Tuning a nanobody against an E. coli carboxypeptidase regulatory-like domain

The surface this nanobody covered was a patch of beta strands and adjoining loops on a carboxypeptidase regulatory-like domain-containing protein from Escherichia coli. All the structures were predicted, and every effect on binding was judged from those models rather than measured.

Target sequence: MSVVVSGTLKTPDGAVVSGAHITLTALTVSPDALSGTSASAVTTASGYYGMTMEPGEYAVSVSVKGKNSVYGRIRIEGTESSVTLNMLLRRSLVEVSIP

Starting nanobody: QVQLVESGGGLVQAGDSLTLSCAASGRTSIIISMGWFRQHPGKEREFVASIILGDGSTYYADSVKGRFTISRDDVKNMVYLQMNSLKPEDTAVYYCAAARAHYLGGSPANYAYWGQGTQVTVSS

Structure prediction before any mutation:
């Protein structure tokens, strides 16, 4: 089931980050899976981002003013009603079974 | 899964106003933004306006800024395009579109769902 990934992109100081390009690149470990499929979104003036994603694993990158940063990997189960990117990234860092 | 239906097109004179409506139905919860495109005869579709449903941000093509206004009614799942001070150059088929993410630049390729289009003809 498709999942809405949305929220507000902020610096650690709490300032909103507008015009940032967030890219989720599908990861594949199977010869039958499509690799390199990606979805991206740009943050609004309020820092809002939103994208509707299919279940799977994704590499997360963010580009601000042409400078890319890779933030890690996330897993979208397809059972989430709505989640932020930070919640998905934090979930991956625990490295245990997801409930 | 998402269906979009436009209405409100027609024949008007230069200087007139016209309101287009777009009704969204189906799995509307997956829509991040909605917008309007138009296609002049023999040309590619061009971006007109969009609205981000999550925060209400609006975007306009330079050619319509100040004359057109995009708005929404979340209760009715409707998006509107108020077109004022119409010019013959605004004559086109207008399409409602919906996207699963917010993108810059207004490319038609970024929109997953489309209406059938409604004709707007502005006579001089």
């Amino acid at each position: 089931m498709s999942v809405v990934v949305s929220g507000t992109l902020k610096t650690p100081d709490g300032a909103v980050v507008s015009g940032a390009h967030i890219t989720l690149t599908a990861l594949t470990v199977s010869p039958d899976a499509l690799s390199g499929t990606s979805a991206s979104a740009v943050t609004t003036a309020s820092g809002y981002y939103g994208m509707t994603m299919e279940p799977g694993e994704y590499a997360v990158s963010v580009s601000v003013k042409g400078k890319n940063s890779v933030y890690g990997r996330i897993r979208i189960e397809g059972t989430e009603s709505s989640v932020t990117l930070n919640m998905l990234l934090r979930r991956s860092l625990v490295e245990v079974s997801i409930p | 899964q998402v269906q979009l239906v436009e209405s409100g097109g027609g024949l008007v004179q230069a200087g007139d106003s016209l309101t287009l409506s777009c009704a969204a139905s189906g799995r509307t919860s997956i829509i991040i933004s909605m917008g309007w495109f138009r296609q002049h005869p023999g040309k590619e579709r061009e971006f007109v306006a969009s609205i981000i449903l999550g925060d209400g941000s609006t975007y306009y093509a330079d050619s319509v800024k100040g004359r057109f206004t995009i708005s929404r009614d979340d209760v009715k799942n409707m998006v509107y395009l108020q077109m004022n001070s119409l010019k013959p150059e605004d004559t086109a088929v207008y399409y409602c579109a919906a996207a699963r993410a917010h993108y810059l630049g207004g490319s038609p390729a970024n929109y997953a769902y489309w209406g059938q289009g409604t004709q707007v003809t502005v006579s001089s």

Numbering ran sequentially along each chain, without an antibody scheme. The target offered strand backbone at Val42, Gly50 and Thr52, nonpolar surface at Tyr48 and Met51, hydroxyls at Thr44 and Ser46, and a negative charge at Glu54. Each round made replacements in the parent, the best design so far. Replaced residues always belonged to the nanobody, and the residues they touched to the target.

The first round changed isoleucine 32 to tyrosine and glycine 54 to valine. Ile32, in CDR1, had rested on Gly50 and Met51, while Gly54, in CDR2, had grazed Tyr48. The variant ranked far worse and had no reliable docking position. Both replacements added bulk, so crowding at either site was plausible.

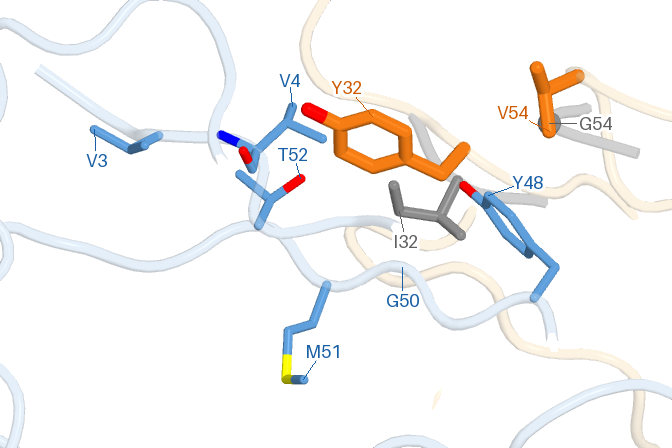
Isoleucine 32 to tyrosine and glycine 54 to valine near target Tyr48, Gly50 and Met51, with old side chains gray, new ones orange and target residues blue. Each close-up shows one of several predicted models, with close polar atoms joined by dashes; the discussion ignores those that don't recur across predictions.

Round two changed isoleucine 52 to threonine, at a CDR2 position lying against Tyr48. Computed binding went down. Thr52 of the nanobody still reached Tyr48, and its Ser57 gained contact with Thr44, but a hydroxyl probably suited the aromatic ring less well than hydrocarbon had.

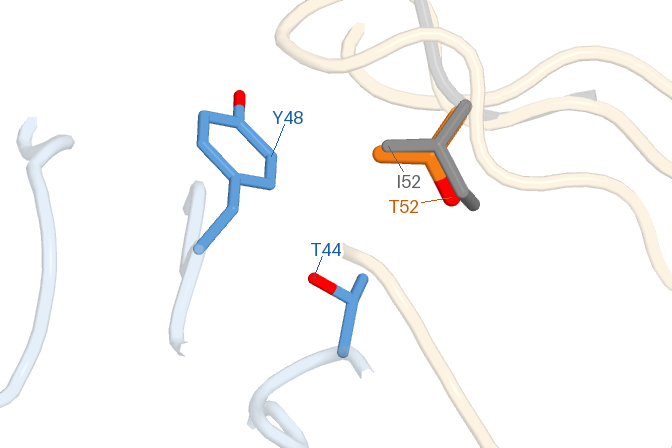
Isoleucine 52 to threonine beside target Thr44 and Tyr48.

Next came aspartate 55 to threonine and leucine 104 to proline. Asp55, in CDR2, had hydrogen-bonded to Thr44 and Ser46 and leaned on Tyr48; Leu104, in CDR3, had touched Val42. Computed binding fell sharply, and the placement became uncertain. Losing a carboxylate that could accept bonds from both hydroxyls was a likely cost, though it was not tested alone.

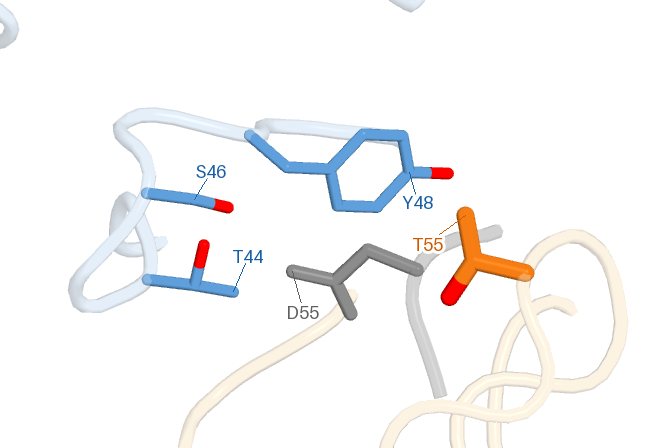
Aspartate 55 to threonine near target Thr44, Ser46 and Tyr48.

Round four changed only isoleucine 32 to arginine, over Gly50 and Met51. It ranked far worse, with no dependable binding mode. A glycine in a strand leaves a shallow hollow, which presumably fitted compact isoleucine much better than a long, charged side chain.

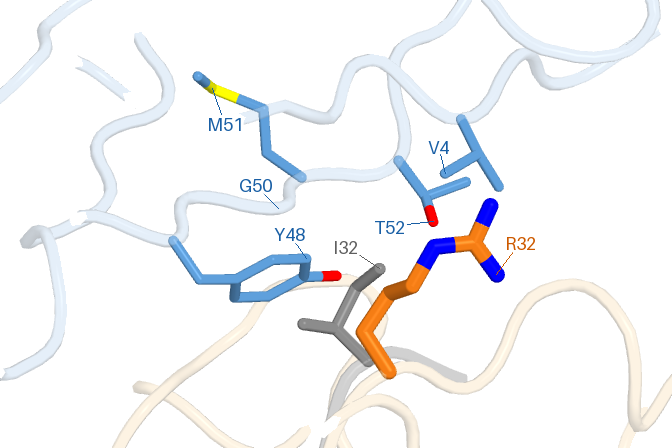
Isoleucine 32 to arginine over target Gly50 and Met51.

Round five changed arginine 100 to glycine. This CDR3 residue had lain along Thr52, pairing backbone to backbone with it, and formed a salt bridge with Glu54. Computed binding dropped steeply, and no convincing complex emerged. Glycine gave up the charge and side-chain packing, and may also have loosened the loop.

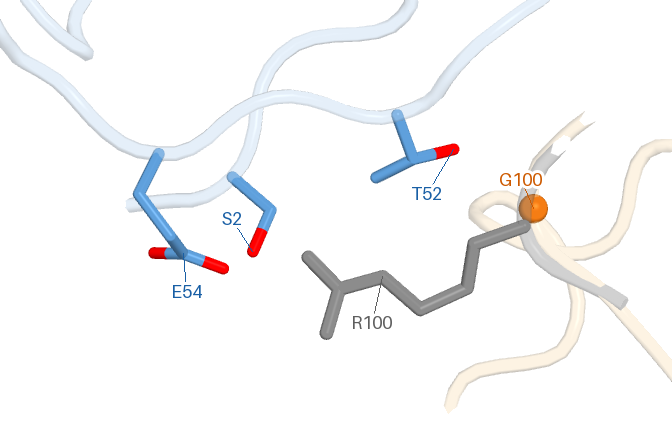
Arginine 100 to glycine near target Thr52 and Glu54.

Round six combined arginine 27 to serine, serine 29 to tyrosine, isoleucine 32 to glutamine and histidine 102 to isoleucine. Arg27 had brushed Met1 and Ser2, Ser29 had brushed Val4, and Ile32 had covered Gly50 and Met51. His102 had touched Val42 and made backbone hydrogen bonds with Val42 and Gly50. The combination ranked worse and could not be placed with confidence. A polar amide in the Ile32 hollow was one suspect among several.

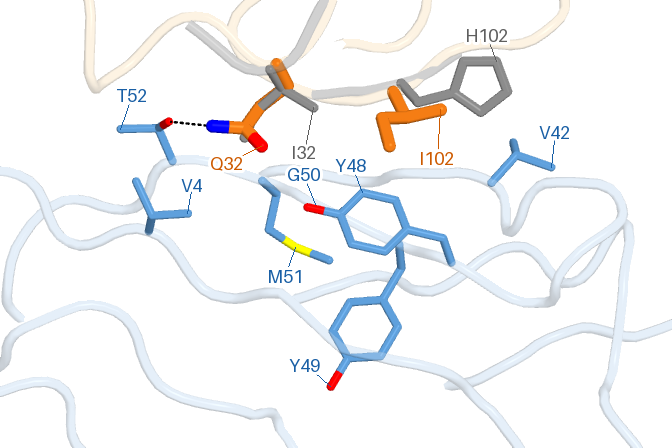
Histidine 102 to isoleucine and isoleucine 32 to glutamine near target Val42, Gly50 and Met51.

Round seven tried isoleucine 30 to tyrosine, aspartate 55 to alanine, histidine 102 to glycine and tyrosine 103 to lysine. Ile30 had touched Thr52 and shared a backbone hydrogen bond with it, Asp55 had held Thr44 and Ser46, His102 had paired with Val42 and Gly50, and Tyr103 had skimmed Ser40 and Val42. Computed binding went far down, leaving no trustworthy pose. Alanine could not reproduce the aspartate's bonds, and glycine may have made the paired backbone too flexible.

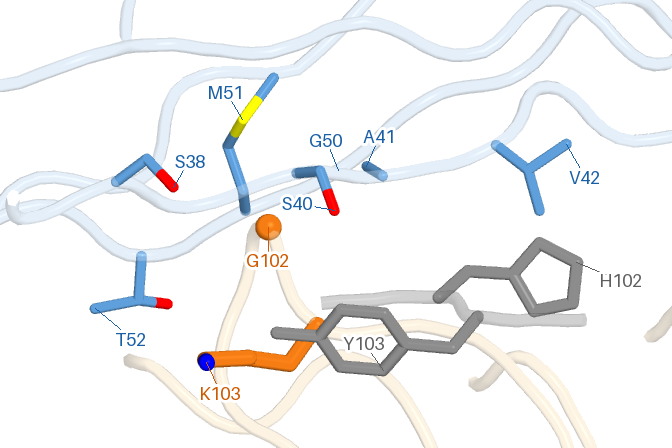
Histidine 102 to glycine and tyrosine 103 to lysine near target Ser40, Val42 and Gly50.

In round eight the replacements were isoleucine 30 to serine and serine 33 to alanine. Ile30 had engaged Thr52, whereas Ser33 had no consistent partner. This design ranked better and became the parent. Ser30 kept both the backbone bond and the contact with Thr52, and Ala33 stayed off the target. A large side chain seemed unnecessary at position 30, but the contacts did not explain the gain.

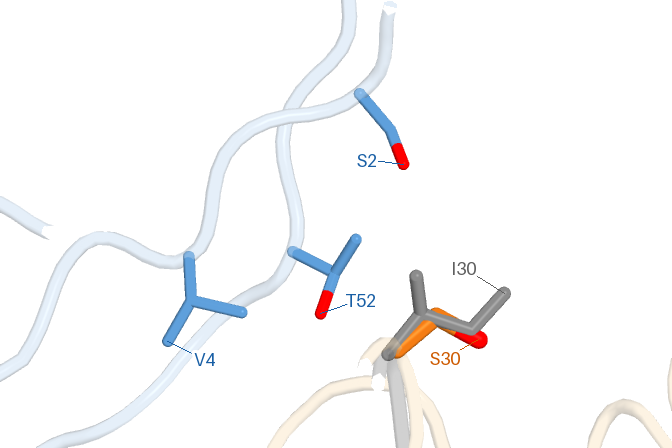
Isoleucine 30 to serine near target Ser2, Val4 and Thr52.

Round nine paired isoleucine 32 to leucine with tyrosine 59 to arginine. Ile32 had sat on Gly50 and Met51, and Tyr59 had only just reached Thr44. The pair ranked far worse, without a credible docking. Leucine is as greasy as isoleucine but branches differently, so shape may have mattered, although the arginine could also have been responsible.

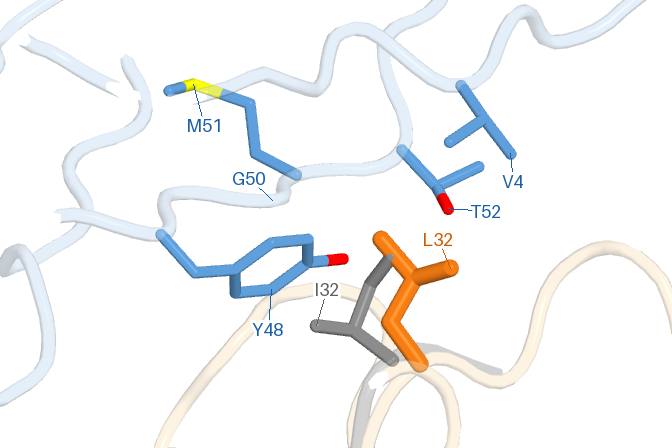
Isoleucine 32 to leucine over target Gly50 and Met51.

Round ten changed isoleucine 52 to valine, where the parent touched Thr44 and Tyr48. Computed binding went up, and the valine was carried forward. It kept those contacts, while the nanobody's Tyr103 gained a hydrogen bond to His21 and packing against His21 and Ala41. The smaller side chain may have let the binder settle differently. Since similarly shaped threonine had ranked worse, the site appeared to favor something both small and nonpolar.

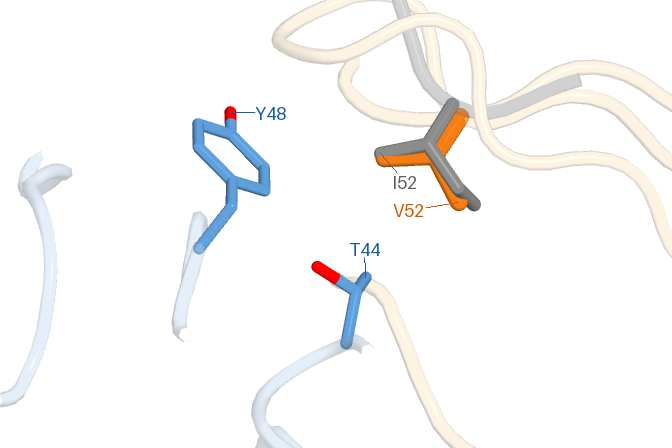
Isoleucine 52 to valine beside target Thr44 and Tyr48.

Round eleven brought aspartate 55 to serine, arginine 100 to phenylalanine, alanine 101 to leucine and leucine 104 to phenylalanine. The old residues had respectively engaged Thr44 and Ser46, Thr52 and Glu54, Met51, and Val42. The variant ranked far worse. It docked elsewhere, with Phe100 on Leu93, Leu101 on Leu89 and Arg90, and Phe104 near Leu9 and Tyr71, while Ser55 had no lasting contact. Trading polar anchors for greasy groups probably removed what specified the original site.

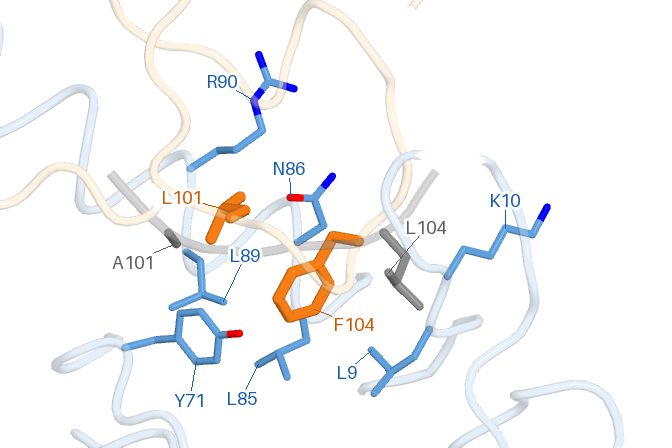
Leucine 104 to phenylalanine and alanine 101 to leucine near target Leu9, Tyr71, Leu89 and Arg90.

Round twelve changed arginine 100 to glutamate and tyrosine 103 to glutamine. Arg100 had bridged to Glu54, and Tyr103 had bonded to His21 while lying across Ser40, Ala41 and Val42. Computed binding went down heavily, and the position of the binder was unresolved. Likely causes were an acid facing Glu54 and the loss of a broad ring.

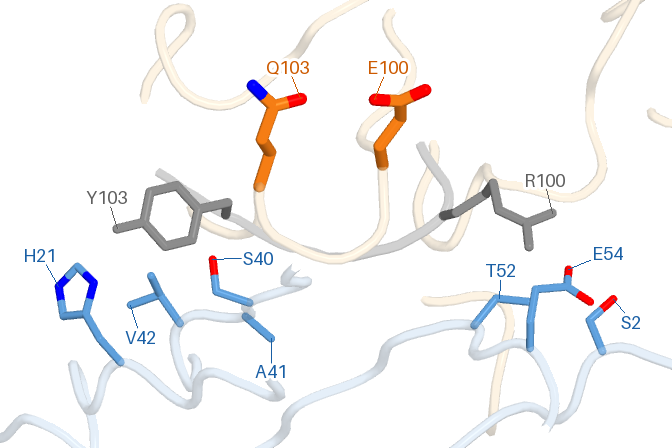
Tyrosine 103 to glutamine and arginine 100 to glutamate near target His21, Val42 and Glu54.

Round thirteen tried valine 52 to isoleucine, aspartate 55 to isoleucine, tyrosine 103 to valine and leucine 104 to methionine. The first two positions had contacted Thr44 and Tyr48, with Asp55 also bonding to Ser46; Tyr103 had spanned His21 to Val42, and Leu104 had met Val42. The result ranked far worse and gave no reliable complex. It undid the valine replacement and removed the polar groups at 55 and 103, any of which could have contributed.

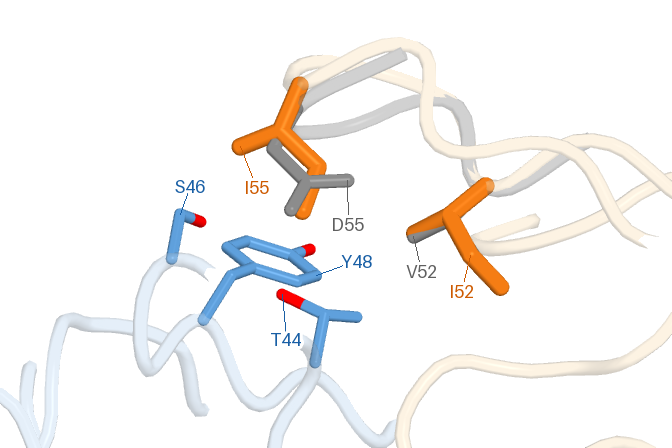
Aspartate 55 to isoleucine and valine 52 to isoleucine near target Thr44, Ser46 and Tyr48.

Round fourteen made isoleucine 32 to valine, arginine 100 to lysine, tyrosine 103 to tryptophan and leucine 104 to threonine. Their main partners had been, in order, Gly50 and Met51, Thr52 and Glu54, His21 and Ser40 through Val42, and Val42. Computed binding fell a long way. Val32 lost Met51, Lys100 kept the backbone pairing but lost the salt bridge, and Trp103 left His21 and bonded to the Ser40 backbone. Thr104 still touched Val42. Small losses from chemically similar side chains apparently added up.

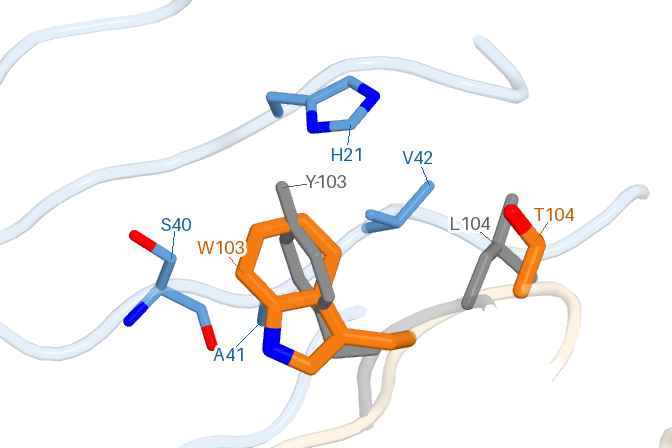
Tyrosine 103 to tryptophan and leucine 104 to threonine near target His21, Ser40, Ala41 and Val42.

Round fifteen combined arginine 27 to lysine, serine 30 to glutamine, isoleucine 32 to glycine and aspartate 55 to asparagine. Arg27 had hydrogen-bonded to Ser2, Ser30 to Thr52, and Asp55 to Thr44 and Ser46, while Ile32 had covered Gly50 and Met51. It ranked far worse, with an uncertain placement. Emptying the hollow and weakening the acceptor at 55 were both plausible reasons.

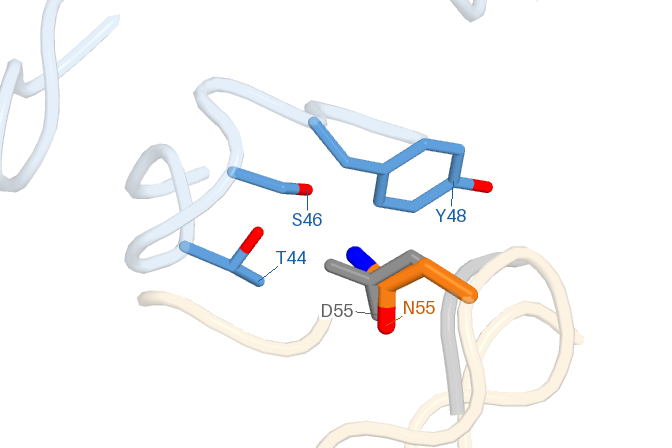
Aspartate 55 to asparagine near target Thr44, Ser46 and Tyr48.

Round sixteen changed serine 29 to tryptophan, at a CDR1 position that had scarcely reached Val4. Computed binding went down. The indole lay against Ser2 and Val4, so the added contact did not account for the loss.

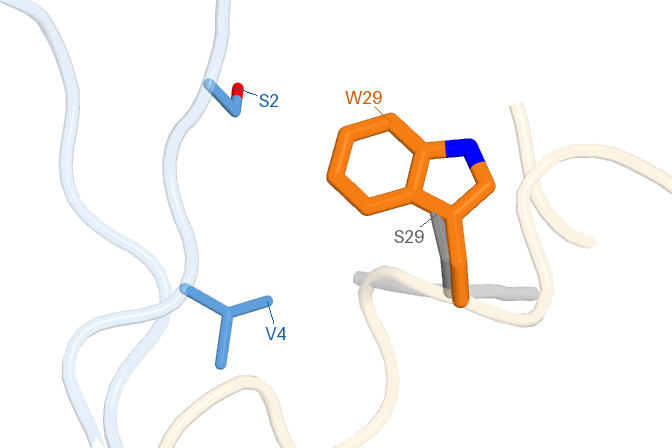
Serine 29 to tryptophan beside target Ser2 and Val4.

Round seventeen took serine 29 to tryptophan together with histidine 102 to phenylalanine, leucine 104 to proline and alanine 109 to serine. Ser29 had grazed Val4, His102 had paired with Val42 and Gly50 and touched Thr44, Leu104 had touched Val42, and Ala109 had no regular contact. This design ranked better and became the parent. Trp29 lay on Ser2 and Val4, Phe102 and Pro104 kept their predecessors' contacts, and Ser109 stayed clear. Because tryptophan alone had ranked worse, the gain depended on something among the other replacements, perhaps a stiffer CDR3. Proline's presence here also pointed suspicion in round three toward the loss of Asp55.

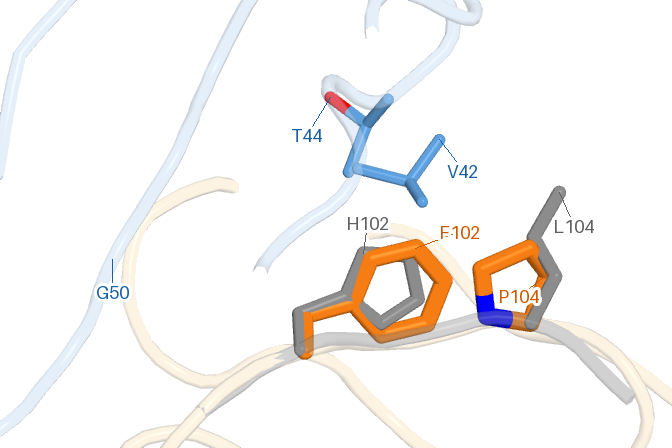
Histidine 102 to phenylalanine and leucine 104 to proline near target Val42, Thr44 and Gly50.

Round eighteen tried serine 30 to glutamate, isoleucine 32 to methionine, serine 57 to threonine and tyrosine 59 to aspartate. Ser30 had bonded to Thr52, Ile32 had rested on Gly50 and Met51, and Ser57 and Tyr59 had lightly touched Thr44, the latter also Ala45. Computed binding dropped markedly. Met32 extended to Val4, Thr57 pressed on Thr44, and Asp59 lost contact. Glu30 kept the backbone bond but sat close to Glu54, where repulsion may have outweighed the extra packing.

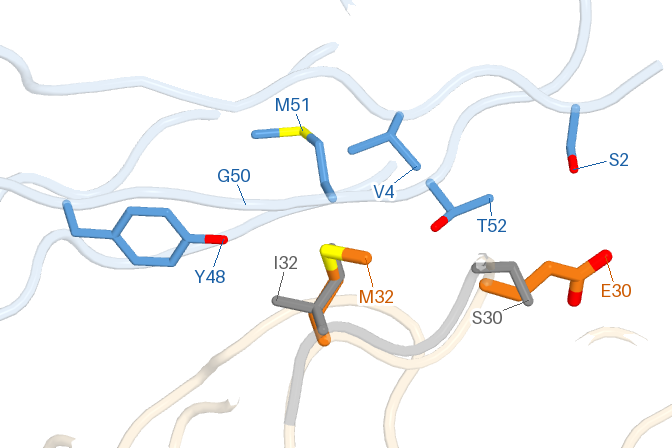
Isoleucine 32 to methionine and serine 30 to glutamate near target Val4, Gly50, Met51 and Thr52.

The best design was therefore the one from round seventeen, which ranked far better than the start and had a confidently predicted interface. It carried Trp29, Ser30, Ala33, Val52, Phe102, Pro104 and Ser109.

Final nanobody: QVQLVESGGGLVQAGDSLTLSCAASGRTWSIIAMGWFRQHPGKEREFVASIVLGDGSTYYADSVKGRFTISRDDVKNMVYLQMNSLKPEDTAVYYCAAARAFYPGGSPSNYAYWGQGTQVTVSS

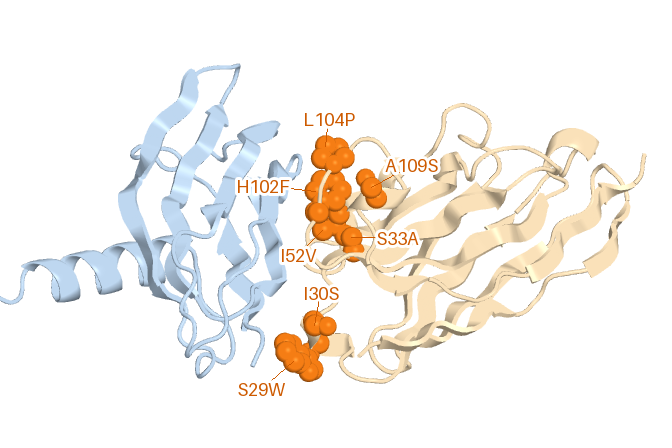
The whole final complex, with the target pale blue, the nanobody pale orange and side chains that differ from the start as orange spheres.

Overall, the predictions favored a binder whose backbone bonded to the target's strands, with positions 30 and 100 meeting Thr52 and position 102 meeting Val42 and Gly50. Around that frame they favored isoleucine at 32 over Gly50 and Met51, small nonpolar valine at 52 against Tyr48, aspartate at 55 for Thr44 and Ser46, and arginine at 100 for Glu54. Tyrosine at 103 covered His21 and Ser40 through Val42. Serine at 30, alanine at 101, phenylalanine at 102 and proline at 104 fitted the best model, though none was tested alone.

Every variant that replaced Ile32, Asp55, Arg100 or Tyr103 ranked worse, although for Asp55 and Tyr103 that evidence came only from combinations. The predictions also argued against acids near Glu54, a hydroxyl at 52, and bulk added merely to make more contact.